Scientist: How does a nanobody grip a largely helical surface where greasy side chains lie among glutamines and charges? The target is Peroxin-5: MSPEDADVHIVLGVLYNLSREYDKAIASFKTALQLKPQDYSLWNKLGATQANSIQSADAVLAYQQALDLKPNYVRAWANMGISYANQVILVWHNDRSIMLLTV
The starting nanobody is: QVQLVESGGGLVQAGGSLRLSCAASGFTYDLNLMHWYRQAPGKEREWVAAISWSVGSTHYADSVKGRFTISRDNAKNTVYLQMNSLKPEDTAVYYCNVIAFGPHSSTGRYWGQGTQVTVSS

Co-folded model of the target and the binder:
């Protein structure tokens, strides 16, 4: 049955994230979300893993989906704020000459 | 660029049925998740149903389970919401939504413009 298939991918995603294999973790969580697209905690896990792999723009999208499913999800709000702050810090490394906004 | 266009809304009496369509273009389907949301006057937007393109799994909010069916036609790049046994509380603007992830140029979160469903008693 499909529920145990999602759980396998969730466990793999967690284990890959702990081992810092972020691309594999992201792929595992995306597979789990194909099976459980309403699971707001999975959306938050995907976002956190994307943030850990410096995919801050993608992380914001995942956190936003979590917040659409559960608007009072405090952890997702906090994580999204951190990802926005990280995007501001990273902008100054682009090809365009942009003044540092924060440190 | 991803575009979503909803259609099929209208006025219907309680107990009636409507079928909504969401035509999608401009994205790849490897991890796109398609959702229906609705927003009634004076209320926050509410998740209704979801379907995955690759697996075809479906999930529903408790308030619509057993009455609404989400389906897809990959050849037409279209997602459907069959709404049966409609109630006045189903009155809302219905939106489809996709989140595209990954290294593709279509990365982003996209909404349709919405289609009005009005259920009269």
């Amino acid at each position: 049955m499909s529920p145990e298939d999602a759980d396998v991918h969730i466990v793999l995603g967690v284990l890959y994230n702990l081992s810092r294999e972020y691309d594999k973790a992201i792929a595992s969580f995306k597979t789990a979300l194909q099976l459980k697209p309403q699971d707001y905690s999975l959306w938050n896990k995907l976002g956190a893993t994307q943030a850990n792999s410096i995919q801050s723009a993608d992380a914001v999208l995942a956190y936003q989906q979590a917040l659409d499913l559960k608007p009072n999800y405090v952890r997702a709000w906090a994580n999204m704020g951190i990802s926005y702050a990280n995007q501001v810090i990273l902008v100054w490394h682009n090809d365009r000459s942009i003044m540092l906004l924060t440190v | 660029q991803v575009q979503l266009v909803e259609s099929g809304g209208g006025l219907v009496q309680a107990g009636g049925s409507l079928r909504l369509s969401c035509a999608a273009s401009g994205f790849t389907y490897d991890l796109n998740l398609m959702h229906w949301y609705r927003q009634a006057p004076g209320k926050e937007r509410e998740w209704v149903a979801a379907i995955s393109w690759s697996v075809g799994s479906t999930h529903y909010a408790d308030s619509v389970k057993g009455r609404f069916t989400i389906s897809r036609d990959n050849a037409k790049n279209t997602v459907y919401l069959q709404m049966n046994s409609l109630k006045p509380e189903d009155t809302a603007v219905y939106y489809c939504n996709v989140i595209a992830f990954g290294p593709h140029s279509s990365t982003g979160r996209y909404w349709g413009q919405g289609t009005q469903v009005t259920v009269s008693s």

Colleague: It has to cover the nonpolar patches while giving polar groups partners. Structures and binding outcomes here are all computed, not measured. Numbering runs sequentially along each chain, not by an antibody scheme. Substitutions are always in the binder, and each mutant is built on and compared with the incumbent, the best design so far.

Scientist: What does His59Asn + Phe101Tyr + Arg109Gln do?

Colleague: It is predicted to be deleterious, with no reliable pose. In the starting binder, His59 hydrogen-bonds to target Leu35 and Gln38, Phe101 nestles against target Trp43, Leu46 and Leu61, and Arg109 forms a salt bridge with target Asp68. Any of the substitutions could be responsible.

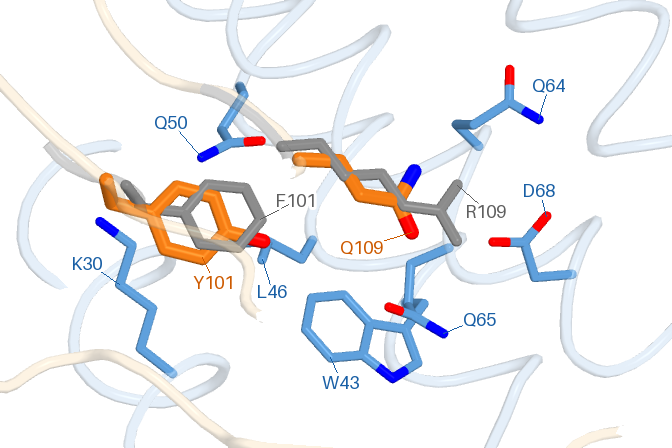
Phe101Tyr and Arg109Gln overlaid on the earlier pose near target Trp43 and Asp68, with old side chains gray, new ones orange and target residues blue. Only one of the repeated predictions is pictured each time, with dashes for its possible hydrogen bonds; the discussion ignores those that don't recur across predictions.

Scientist: And Leu33Glu + Ser54Thr + Phe101Val?

Colleague: Computed binding goes down, and the placement becomes uncertain. Glutamate puts charge where binder Leu33 meets target Pro37 and Trp43, while valine shrinks the CDR3 contact at 101. Both plausibly weaken nonpolar packing.

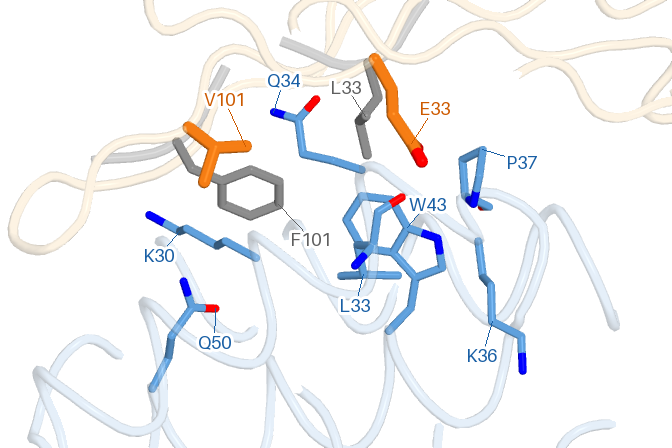
Phe101Val and Leu33Glu overlaid on the earlier pose near target Pro37 and Trp43.

Scientist: Ser52Thr + Phe101Tyr + Gly102Tyr?

Colleague: Predicted to be deleterious, without a dependable pose. Binder Ser52 hydrogen-bonds to the backbone of target Gln34, where a branched side chain may fit poorly. The tyrosines also add bulk to CDR3.

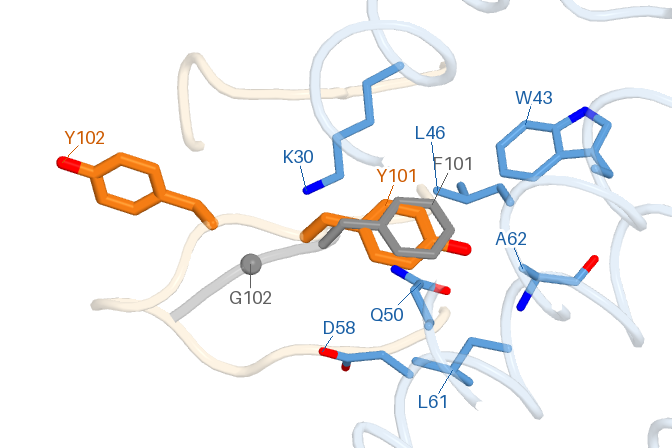
Phe101Tyr and Gly102Tyr near target Lys30, Trp43 and Asp58.

Scientist: What about Asn32Asp + Ser105Thr + Ser106Gly?

Colleague: Computed binding goes up sharply, making this the incumbent. Binder Asn32 only grazes target Gln34, whereas aspartate, a good acceptor, hydrogen-bonds to it. Thr105 gains a backbone hydrogen bond to target Lys30, and Gly106 may help the loop bend. Elsewhere, binder Asn97 bonds to target Gln65 and binder Ile99 reaches target Trp43. The credit cannot be divided.

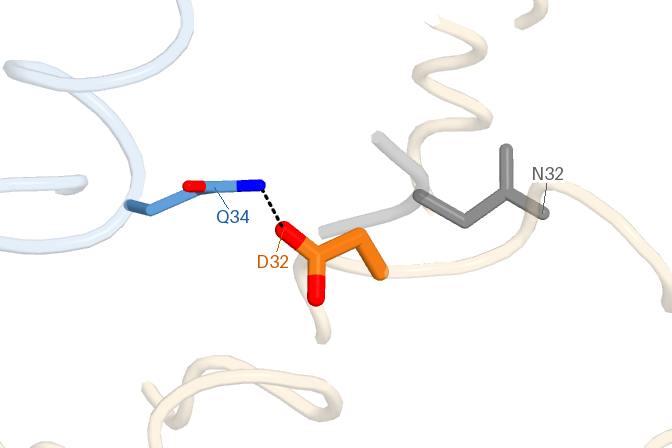
Asn32Asp beside target Gln34.

Scientist: Ser52Ile + Ser57Asp + Ile99Glu?

Colleague: Strongly deleterious in the prediction, with no trustworthy pose. The incumbent's serines sit against target Gln34, and its Ile99 against target Trp43 and Gln65. Crowding the first spot or burying charge at the second could explain it.

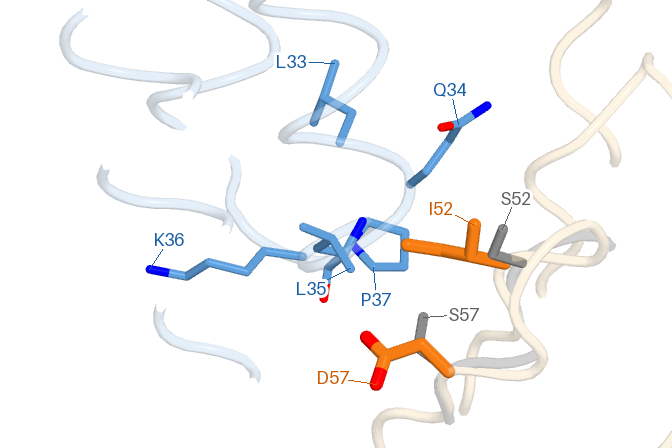
Ser52Ile and Ser57Asp overlaid on the earlier pose near target Gln34 and Leu35.

Scientist: How does Leu33Ile + Ser54Lys + Thr107Ile fare?

Colleague: It is predicted to be beneficial and becomes the incumbent. Binder Ile33 keeps the packing on target Leu33, Pro37 and Trp43, while Lys54 gives up a hydrogen bond to target Gln34. Ile107 rests on target Leu61 and Ala62, improving on threonine's glancing contact, so extra nonpolar cover may contribute. The backbones of binder Phe101 and His104 also bond to target Lys30.

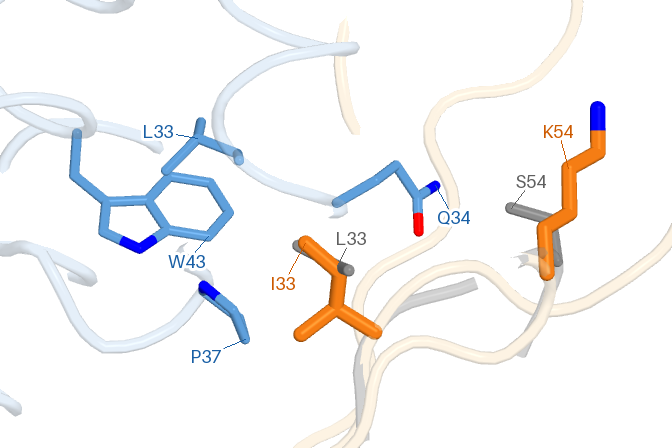
Leu33Ile and Ser54Lys near target Leu33, Gln34, Pro37 and Trp43.

Scientist: Val55Thr + His104Pro + Gly108Ala?

Colleague: Predicted to be neutral, so the incumbent stays. Thr55 still touches target Leu35, and Ala108 makes no lasting contact. Position 104 loses its backbone bond to target Lys30, but binder Pro103 picks one up, perhaps compensating.

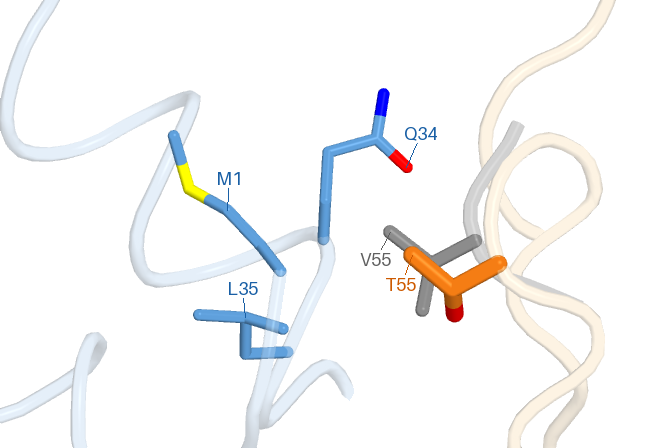
Val55Thr near target Met1, Gln34 and Leu35.

Scientist: His35Leu + Ser52Lys + Ile99Ser?

Colleague: Computed binding goes down steeply, and no clear pose emerges. Leucine cannot reproduce binder His35's hydrogen bond to target Gln65, lysine may crowd target Gln34, and serine offers target Trp43 little surface.

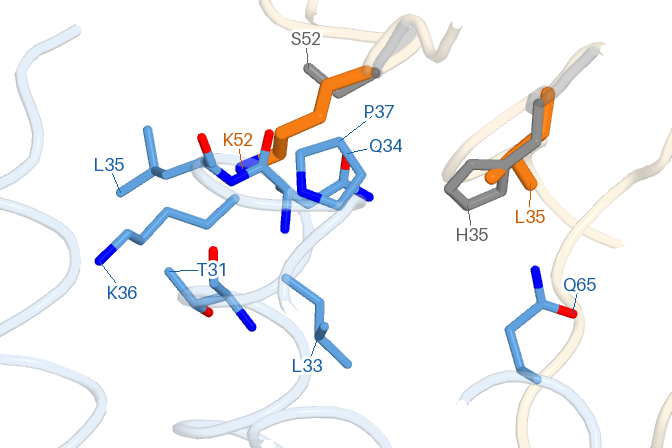
His35Leu and Ser52Lys overlaid on the earlier pose near target Gln34, Pro37 and Gln65.

Scientist: Ser52Asn + Trp53Tyr + Phe101Tyr?

Colleague: The prediction is strongly deleterious, with the pose unresolved. Binder Trp53 only brushes the target, so suspicion falls on the larger residue at 52 and the added hydroxyl at 101, whose ring lies against target Lys30, Leu33 and Trp43.

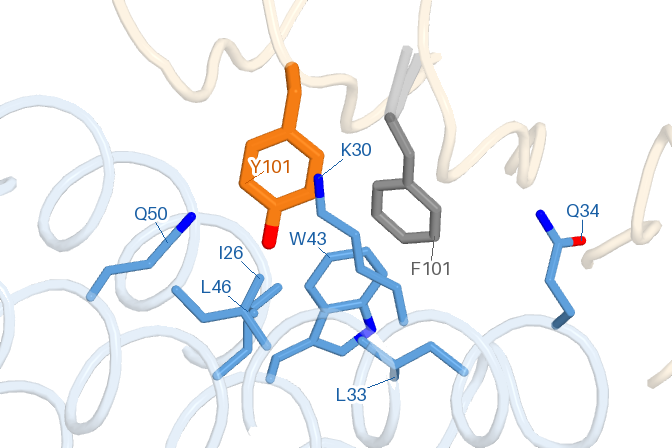
Phe101Tyr overlaid on the earlier pose near target Lys30, Leu33 and Trp43.

Scientist: What happens with Phe101Lys + His104Gln + Arg109Thr?

Colleague: Computed binding goes down a long way. Neither Lys101 nor Gln104 holds a steady contact. Thr109 is too short and uncharged to replace arginine, which hydrogen-bonds to target Gln64 and Gln65 and pairs with target Asp68.

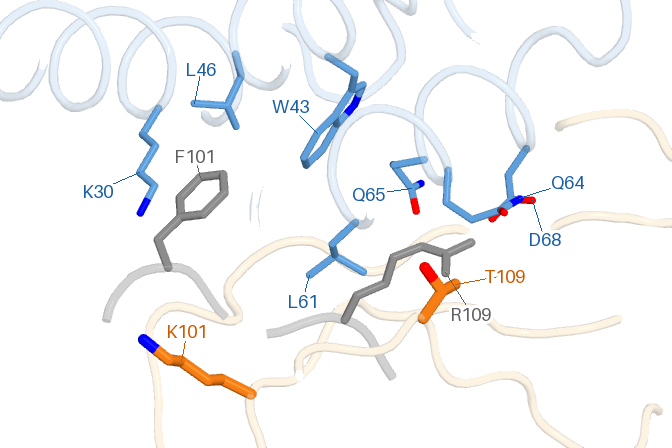
Arg109Thr and Phe101Lys near target Trp43, Gln65 and Asp68.

Scientist: Ala50Pro + Trp53Gln + Phe101Met?

Colleague: Predicted to be highly deleterious, with no settled pose. Proline may distort the strand where binder Ala50 meets target Pro37. Methionine keeps 101 hydrophobic but lacks the flat ring.

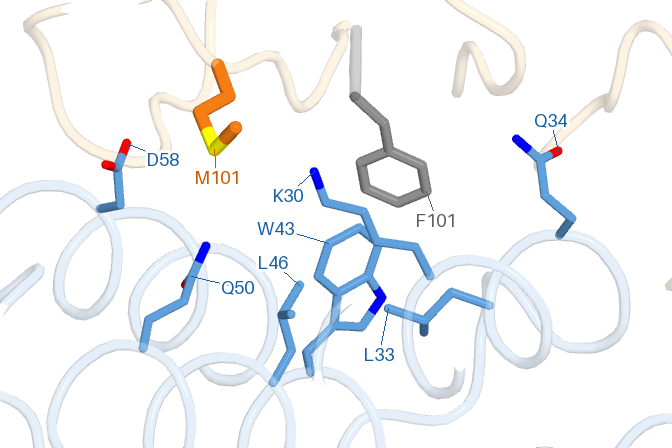
Phe101Met overlaid on the earlier pose near target Lys30, Leu33 and Trp43.

Scientist: Ser57Arg + Thr105Val + Arg109Lys?

Colleague: Computed binding goes down markedly, though many contacts persist. Arg57 lies against target Leu35. Val105 keeps the packing on target Asp23 and Ile26 but loses threonine's hydrogen bond to target Gln55. Lys109 preserves the salt bridge but lets go of target Leu61 and Gln64, suggesting that charge alone may not suffice.

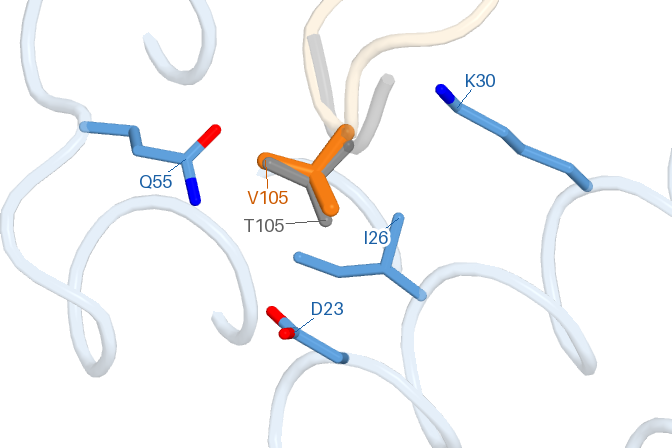
Thr105Val near target Asp23, Ile26, Lys30 and Gln55.

Scientist: Asp32Lys + His59Ile + Asn97Ser?

Colleague: A strongly deleterious prediction, lacking a credible pose. Each replaced residue is a hydrogen-bond partner: binder Asp32 for target Gln34, His59 for target Leu35 and Gln38, and Asn97 for target Gln65. Charge reversal, lost polarity and shorter reach could all matter.

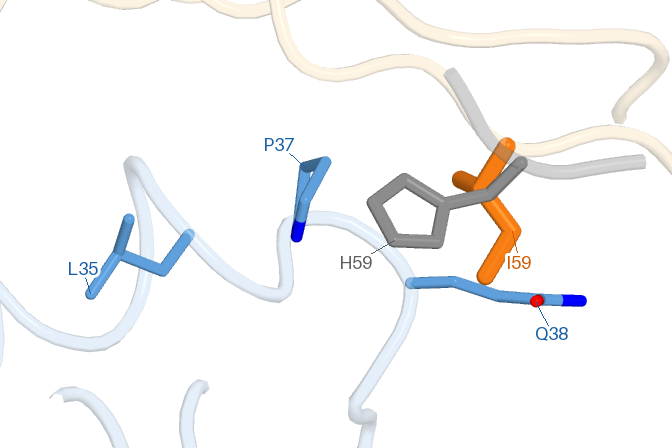
His59Ile near target Leu35, Pro37 and Gln38.

Scientist: Lys54Leu + Val55Thr + Arg109Ile?

Colleague: Computed binding goes down heavily, leaving the placement unclear. Val55Thr also appears in the neutral mutant and Lys54 makes little contact, so the likeliest cause is isoleucine's inability to bond with target Gln64, Gln65 and Asp68.

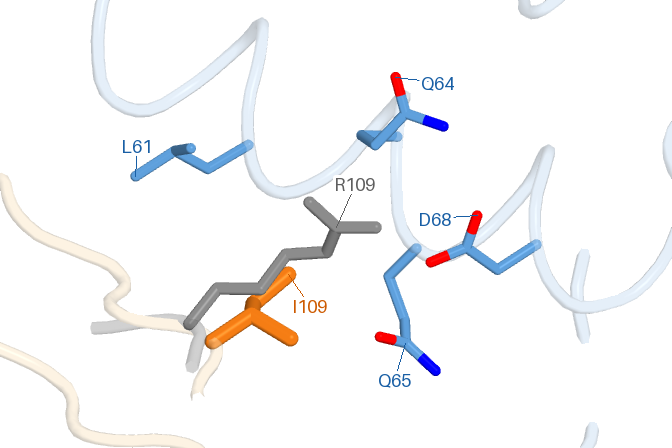
Arg109Ile near target Leu61, Gln64, Gln65 and Asp68.

Scientist: Ile33Gly + Phe101Leu + Gly106Ala?

Colleague: Predicted to be very deleterious, with no firm pose. Binder Ile33 and Phe101 both cover target Leu33 and Trp43, and both shrink. Alanine may also constrain the loop where binder Gly106's backbone bonds to target Lys30.

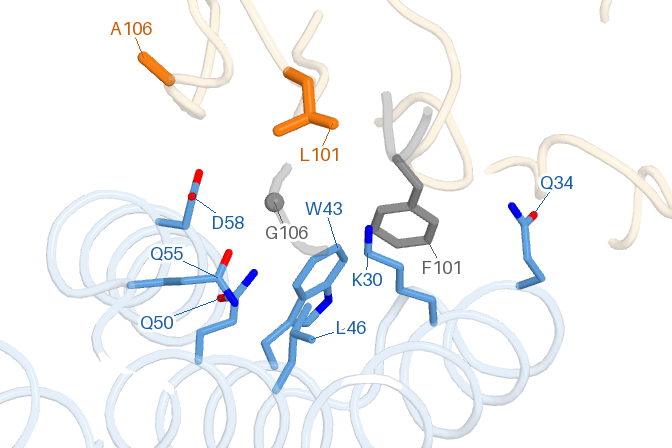
Phe101Leu and Gly106Ala overlaid on the earlier pose near target Lys30 and Trp43.

Scientist: Ser52Asp + Phe101Arg + Gly106Asn?

Colleague: Computed binding goes down sharply, and the docking is unreliable. Aspartate may be repelled by the backbone carbonyl of target Gln34, while arginine brings positive charge to a greasy patch beside target Lys30.

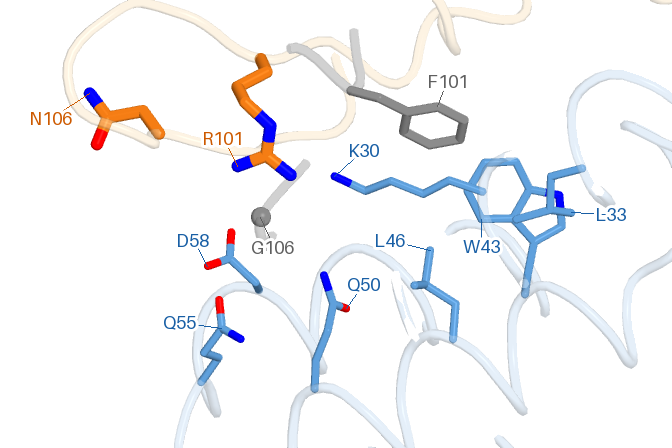
Phe101Arg and Gly106Asn overlaid on the earlier pose near target Lys30, Leu33 and Trp43.

Scientist: Val55Thr + Ser57Asp + Gly106Trp?

Colleague: This is predicted to be strongly deleterious. Trp106 keeps the backbone bond to target Lys30, but binder Phe101 loses its own. In CDR2, Thr55 loses contact, Asp57 touches target Met1, and Ser52 no longer packs against target Gln34. Both loops may be unsettled.

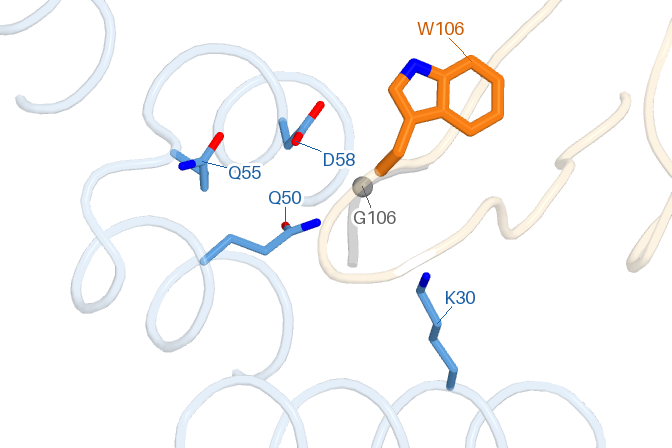
Gly106Trp near target Lys30, Gln50, Gln55 and Asp58.

Scientist: Leu31Pro + Trp53Met + Thr58Ile?

Colleague: Computed binding goes up, and this becomes the incumbent. None of the new side chains steadily touches the target. Binder Ser57 gains packing on target Leu35, while Phe101 loses its backbone bond to target Lys30. The contacts do not explain the gain, though loop shape might.

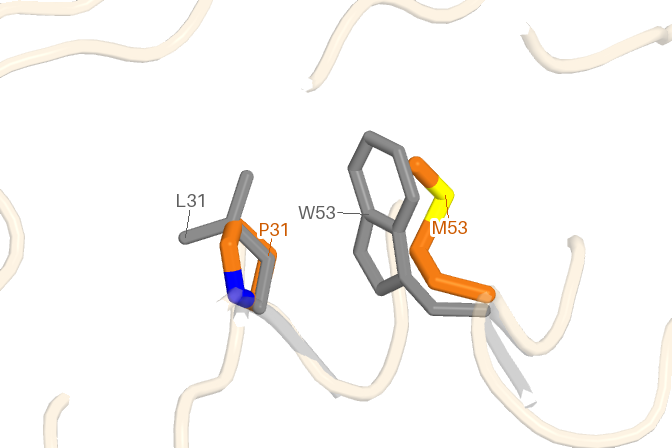
Trp53Met and Leu31Pro, with no target residue close enough to draw.

Scientist: Asp32Glu + Ile99Val + Ile107Val?

Colleague: It is predicted to be deleterious. Glu32 and Val99 keep their predecessors' partners, but Val107 no longer reaches target Ala62, and binder Phe101 slips off target Leu33 and Gln34. Smaller side chains may loosen CDR3's fit.

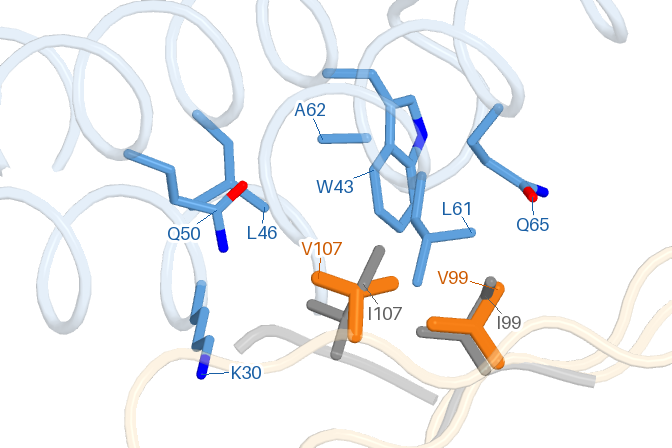
Ile107Val and Ile99Val near target Trp43, Leu61, Ala62 and Gln65.

Scientist: Which design comes out best?

Colleague: The one carrying Asn32Asp + Ser105Thr + Ser106Gly, then Leu33Ile + Ser54Lys + Thr107Ile, then Leu31Pro + Trp53Met + Thr58Ile. Its modelled interface is confident and its predicted binding far above the start: QVQLVESGGGLVQAGGSLRLSCAASGFTYDPDIMHWYRQAPGKEREWVAAISMKVGSIHYADSVKGRFTISRDNAKNTVYLQMNSLKPEDTAVYYCNVIAFGPHTGIGRYWGQGTQVTVSS

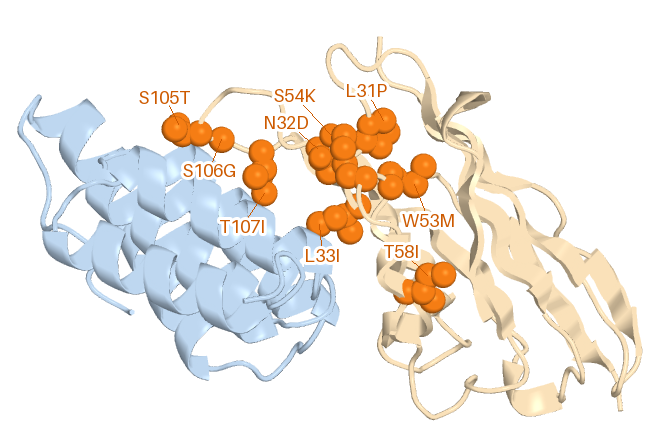
The final complex, target pale blue and binder pale orange, with side chains that differ from the start as orange spheres.

Scientist: So what does this target want?

Colleague: The predictions favor a hydrophobic center, with binder Ile33, Ile99 and Phe101 over target Trp43, and binder Ile107 on target Leu61 and Ala62. Around it they favor matched polar partners: binder Asp32 and a small Ser52 for target Gln34, binder His59 for target Leu35 and Gln38, binder His35 and Asn97 for target Gln65, and binder Arg109 for target Gln64, Gln65 and Asp68. Binder Thr105 bonds to target Gln55, and Gly106 offers its backbone to target Lys30.

They disfavor charged or smaller side chains in the center, added bulk at binder 52 or 106, and replacing binder Phe101 or Arg109. Since substitutions always come in groups, each preference is an inference.